# Changing the interface of a minibinder for AP-2 sigma

The target was AP-2 complex subunit sigma from Neurospora crassa.

Target sequence: MLSFILIQNRQGKTRLAKWYVPYSDEEKIKLKGEIHRLVAPRDQKYQSNFVEFRNHKVVYRRYAGLFFCACVDTNDNELAYLEAIHFFVEVLDSFFGNVCELDLVFNFYKVYAILDEVFLAGEIEETSKQVVLTRLEHLDKLE

Starting binder: DLARQVREQVERFLEAMGDIDEGHWPLLRAFRRAVDLARSGRGLTYETLRRIYREVLIEIRRDPALAENPEIREFREELARQYGLEEYLQ

This is the structural model for those sequences.
């Protein structure tokens, strides 16, 4: 089960945050900083895409200068969440056409909607790209 | 080139802004219009950008944490001078 998802740039600025646990505002600020310090220095070619974090695991991918991070239960299948993050990035890339940081910033309501199609209540919900993209067609009609 | 200027201004602003949350949406929506014009290349004129940046400056002013940020303040002042929008600084 997911505790949270964070998307951060290389400088540690948060571009998306989804909290599946009711953290306080103070805890959210602390977690954002801790995750950045944990994942940003890692050399991708020498390490797996997961790391221990408190009593949980952080699963992450680097894409387009961004870190896509998911904090999951120790007993969760980290490979399934790595695939879910990869799938989420692929959906974003298909929806926006070669997605970049600016797309996330200036369309974050749509990005949250896409996130919720892939993950619901801390669970992996949908794994079919065509199903997700079909459900998202109405977002192009919204502001 | 106006399109290049918009891209640089957006990147500088985001660097100064820090974290983004839902309360920033009116500001980000206003700024997005400039980004969209720069990407399309259609309708990108000084007058159109001046109207958009007027709204950006108004939205920054509504958020005291952004308005008092030294890097955002510098950005606001430079943008206002460039587009003749100094009245929207205060």
């Amino acid at each position: 089960m997911l505790s949270f998802i964070l998307i951060q740039n290389r400088q540690g600025k948060t571009r998306l945050a989804k909290w599946y646990v009711p953290y306080s505002d103070e805890e959210k600020i602390k977690l954002k900083g801790e995750i950045h310090r944990l994942v940003a220095p890692r050399d991708q070619k020498y390490q797996s895409n997961f790391v221990e974090f408190r009593n949980h695991k952080v699963v992450y991918r680097r894409y387009a200068g961004l870190f896509f991070c998911a904090c999951v239960d120790t007993n969760d299948n980290e490979l399934a969440y790595l695939e879910a993050i990869h799938f989420f990035v692929e959906v974003l890339d298909s929806f926006f056409g070669n997605v970049c940081e600016l797309d996330l910033v200036f369309n974050f309501y749509k990005v949250y909607a896409i996130l919720d199609e892939v993950f619901l209540a801390g669970e992996i919900e949908e794994t079919s790209k065509q199903v997700v993209l079909t459900r998202l067609e109405h977002l192009d009609k919204l502001e | 080139d106006l399109a290049r200027q918009v891209r640089e201004q957006v990147e500088r602003f985001l660097e100064a802004m820090g974290d983004i949350d839902e309360g920033h949406w009116p500001l980000l929506r206003a700024f997005r219009r400039a980004v969209d014009l720069a990407r399309s290349g259609r309708g990108l004129t000084y007058e159109t950008l001046r109207r958009i940046y007027r709204e950006v400056l108004i939205e920054i002013r509504r958020d005291p944490a952004l308005a008092e940020n030294p890097e955002i303040r510098e950005f606001r002042e430079e943008l206002a001078r460039q587009y003749g929008l100094e009245e929207y600084l205060q």

All structures and binding outcomes described here were computed, and none was measured.

## 1. D19N+I20Y

Both changes fell in the binder's loop between helices 1 and 2. D19 hydrogen-bonded to the target's T14 backbone and formed a salt bridge with its K32, while I20 paired backbones with T14 and lay against target R15 and V105.

Predicted affinity was far lower, and the starting design remained the baseline. No reliable bound arrangement emerged. Losing the charge or crowding the loop with a ring could each have been responsible.

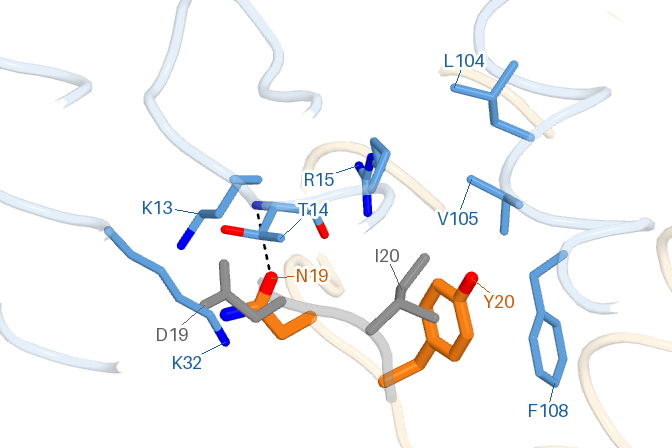
D19N+I20Y near target T14, R15, K32 and V105, with old side chains gray, new ones orange and target residues blue. Here and below, any dashes link polar atoms that lie close in one sampled model; only those that persist from model to model count as bonds in the text.

## 2. G18P+W25H

The backbone of binder loop residue G18 hydrogen-bonded to target R15, and W25 in helix 2 rested on target F106, F108 and Y109.

Predicted affinity was essentially unchanged, so the baseline stayed. P18 kept the hydrogen bond, while H25 reached only F108. Helix 1 gained contacts with target L102 and F106, which may have offset the smaller ring.

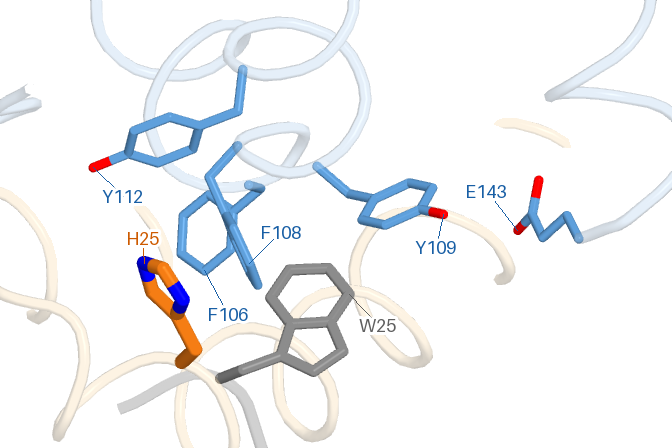
W25H beside target F106, F108 and Y109.

## 3. D1G+W25V

D1, at the binder's N terminus, had no consistent target contact, whereas W25 covered the target's aromatic patch of F106, F108 and Y109.

The pair was computed to be strongly unfavorable, and the binder could not be placed with confidence. W25V seemed the likelier cause, since valine offers neither the reach nor the flat face of tryptophan or histidine.

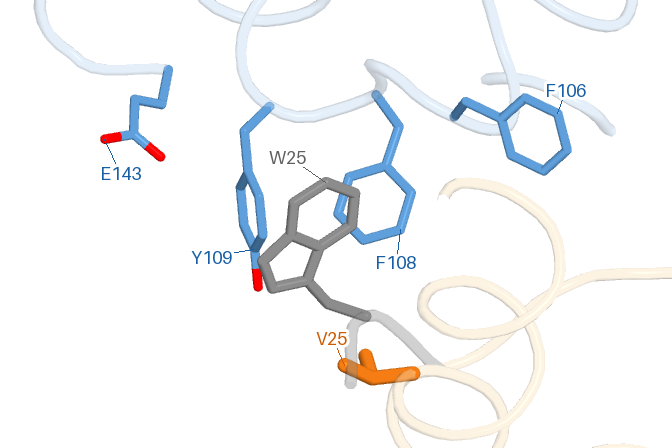
W25V with target F106, F108 and Y109.

## 4. L14Y+L28E

Binder L14 in helix 1 and L28 in helix 2 both pressed against target V105 and F106, with L28 also touching F108.

Predicted affinity fell far below the baseline, and no dependable complex was modelled. Burying a carboxylate on this nonpolar surface would probably be costly, though the bulkier tyrosine may also have interfered.

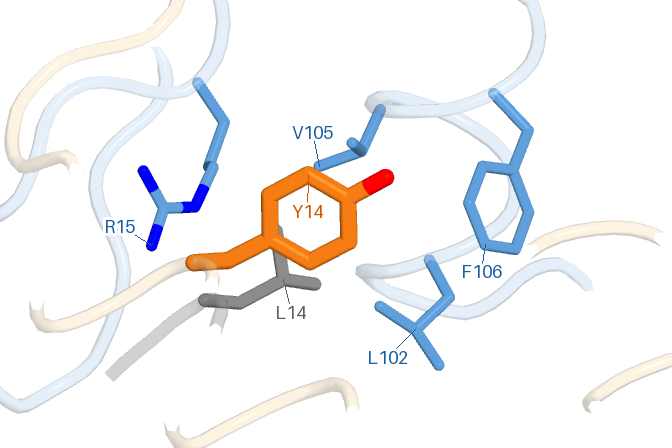
L14Y among target R15, L102, V105 and F106.

## 5. Y46R+Y53F

Both tyrosines sat in the binder's helix 3, without lasting contact with the target.

Predicted affinity was probably lower, and the changes were dropped. Neither new residue engaged the target, although binder E22 picked up a contact with target Y109. The contacts did not explain the result.

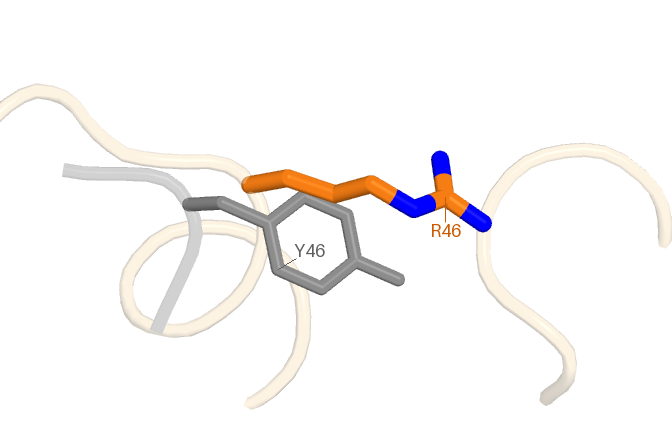
Y46R, with no target residue near enough to be drawn.

## 6. W25K+L28V

These helix 2 residues of the binder shared target F106 and F108, with W25 extending to Y109 and L28 to V105.

The variant was computed to be highly unfavorable, leaving its placement uncertain. Trading a ring for a flexible cation while shortening its neighbor plausibly removed too much hydrophobic surface.

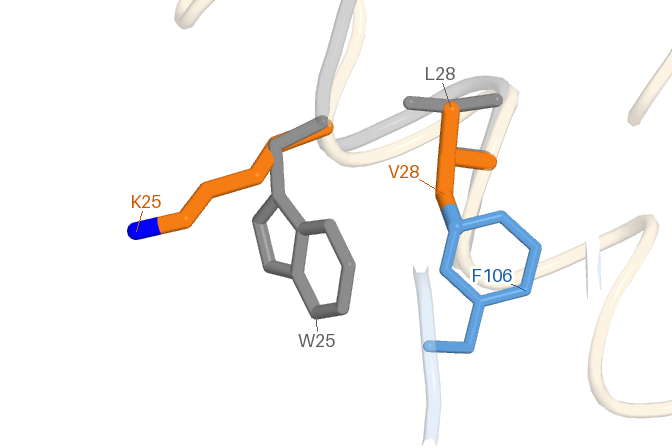
W25K+L28V near target F106, with the old binder superimposed on the new pose.

## 7. M17L+I20V

In the binder's loop, M17 had no steady partner on the target. I20 made the backbone pairing with target T14 and touched R15 and V105.

Predicted affinity was higher, and this variant became the baseline. V20 preserved those interactions, and L17 likewise found no steady partner. Elsewhere, binder F13 gained target F106, binder W25 exchanged F106 and Y109 for Y112, and binder L14 lost V105. The smaller valine may have let the loop settle better, but its effect could not be separated from that of M17L.

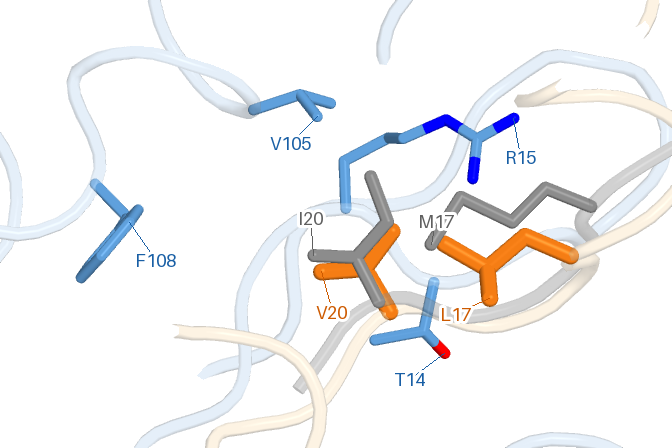
M17L+I20V with target T14, R15, V105 and F108.

## 8. G18W+D19T

Binder G18 held target R15 through its backbone, while D19 leaned on target T14 and hydrogen-bonded to its main chain.

Against the new baseline, predicted affinity was much lower, with no trustworthy binding geometry. The loop may not have accommodated tryptophan, or it may have needed the aspartate, which the first variant had also removed.

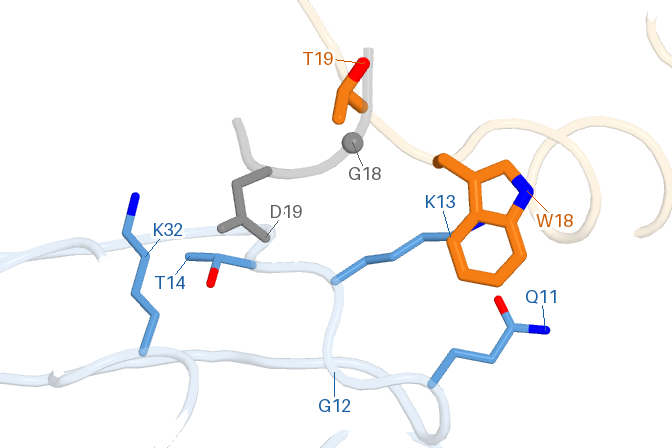
G18W+D19T near target G12, K13, T14 and K32.

## 9. V20Y+R32W

Binder V20 lay along target T14, R15 and V105. In helix 2, R32 rested on target F106, hydrogen-bonded to N107 and Y109, and formed a salt bridge with E143, though close to the like charge of K110.

These changes were computed to be very unfavorable. Y20 reached target F108 and bonded to the R15 backbone, but lost the pairing with T14. W32 touched target L102 and F106 without any of arginine's polar interactions. The added nonpolar contact apparently could not repay those losses.

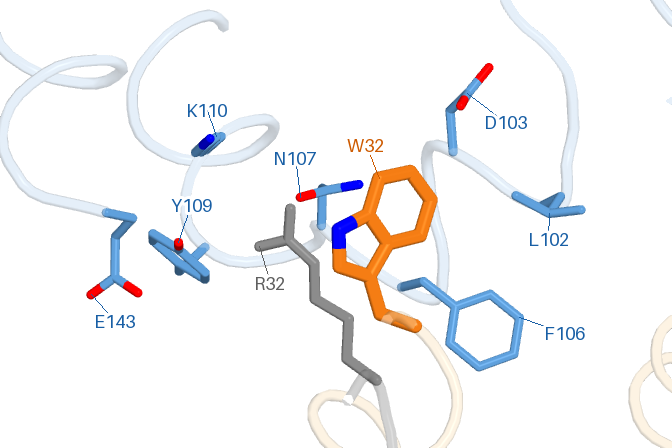
R32W amid target L102, F106, N107, Y109 and E143.

## 10. G18P+F31M

G18 supplied a backbone hydrogen bond from the binder's loop to target R15, and F31 in helix 2 sat against target F106.

Predicted affinity was slightly higher, and both changes were carried forward. P18 and M31 kept those contacts. Binder L14 gained a backbone bond to target R15 and contacts with L102 and V105, while binder V20 lost V105 and binder L28 lost F106. Proline may have usefully stiffened the loop: L14 had also reached L102 when G18P accompanied W25H, though without a net predicted gain.

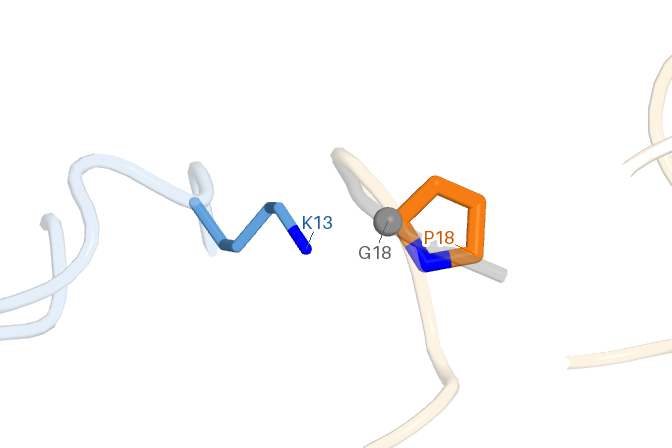
G18P beside target K13.

## 11. L28I+V35T

On the binder's helix 2, L28 now touched target V105 and F108, and V35 touched F106.

The combination was computed to be favorable and became the baseline. I28 regained F106 while keeping its other partners, and T35 stayed against F106. Binder E15 added a backbone bond to target K13, binder D19 recovered its salt bridge with target K32, and binder V20 returned to V105. Isoleucine's branching perhaps fitted the patch better, although threonine could have contributed.

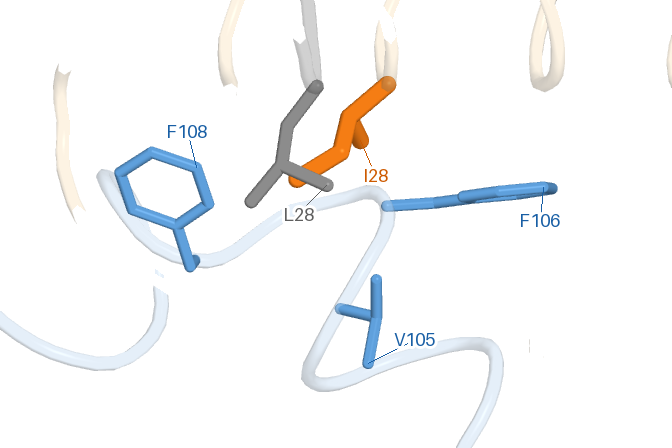
L28I against target V105, F106 and F108.

## 12. E15D+L17A

Binder E15 in helix 1 and L17 in the following loop made backbone hydrogen bonds to target K13 and R15, respectively.

Predicted affinity was sharply lower, and the binder had no well-defined position. Backbone bonds need no particular side chain, so the effect was probably indirect. Aspartate is a poorer helix former, and alanine may have given the loop too little support.

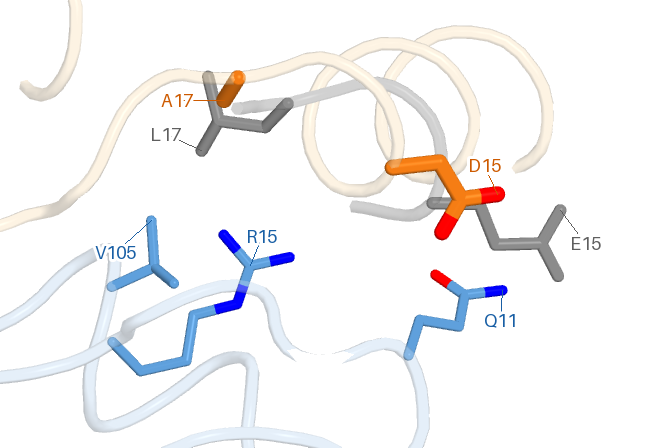
E15D+L17A near target Q11, R15 and V105.

## 13. P18G+V20I

This variant restored two of the binder's starting loop residues. P18 had bonded to target R15, while V20 had paired with T14 and touched R15, V105 and F108.

The reversal was computed to be unfavorable and was not kept. G18 retained its bond and I20 its packing, but the backbone pairing with T14 disappeared, as did the bond from binder L17 to R15. Isoleucine had allowed that pairing in the starting design, so the loop's fit seemed to depend on its residues in combination.

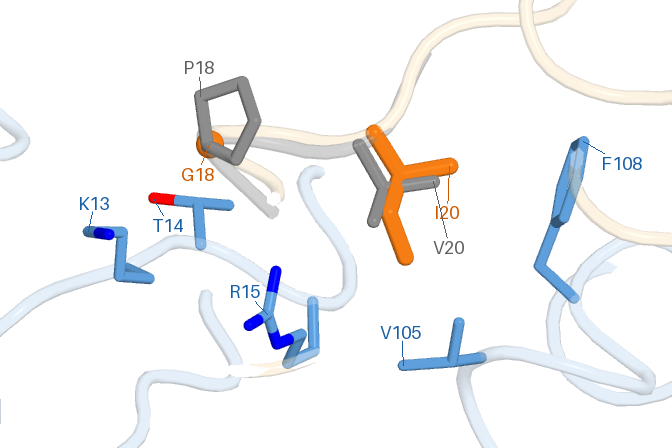
P18G+V20I with target T14, R15, V105 and F108.

## 14. L17D+I28M

The backbone of binder L17 bonded to target R15, and I28 nestled against target V105, F106 and F108.

Predicted affinity was far below the baseline, with no convincing complex. A charge at position 17 may have disturbed the loop, or the longer methionine may have fitted the patch poorly.

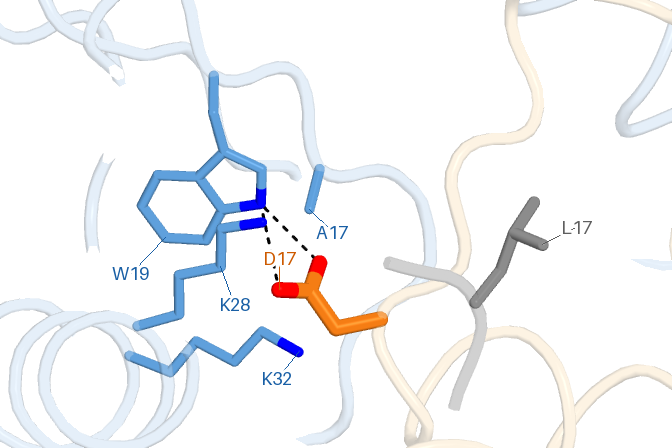
L17D with target A17, W19, K28 and K32, the old binder overlaid on the new pose.

## The resulting design and the target's preferences

The best design was variant 11, carrying M17L+G18P+I20V+L28I+F31M+V35T. Its predicted affinity was far higher than that of the starting binder, and its interface was modelled with confidence.

Final sequence: DLARQVREQVERFLEALPDVDEGHWPLIRAMRRATDLARSGRGLTYETLRRIYREVLIEIRRDPALAENPEIREFREELARQYGLEEYLQ

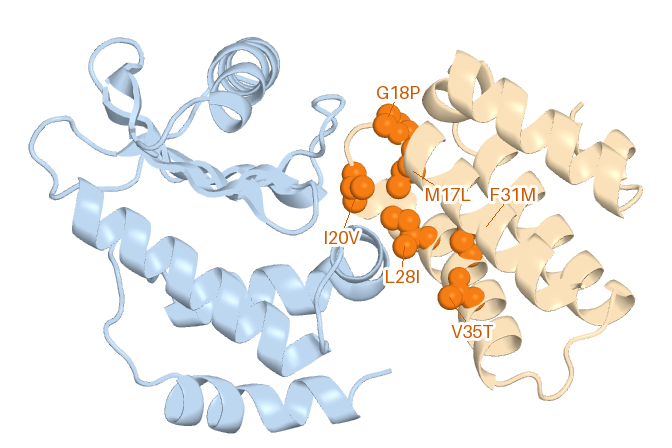
The final complex, with the target pale blue, the binder pale orange and the changed side chains as orange spheres.

The predictions favored a largely hydrophobic cradle around target V105, F106 and F108, built from binder V10, F13, L14, W25, I28, M31 and T35. Within it, they favored a ring at position 25 and isoleucine or leucine at 28, with R32 alongside to reach target N107 and E143.

They also favored a loop whose backbone bonded to target T14 and R15, with leucine at binder position 17, proline at 18, aspartate at 19 facing target K32, and a compact valine at 20.

Predicted affinity suffered in variants that put bulky aromatics at binder positions 14, 18, 20 or 32, shortened E15 or L17, replaced D19, removed the ring at 25, or placed glutamate, valine or methionine at 28. Because every variant carried two changes, these single-position preferences remained inferences.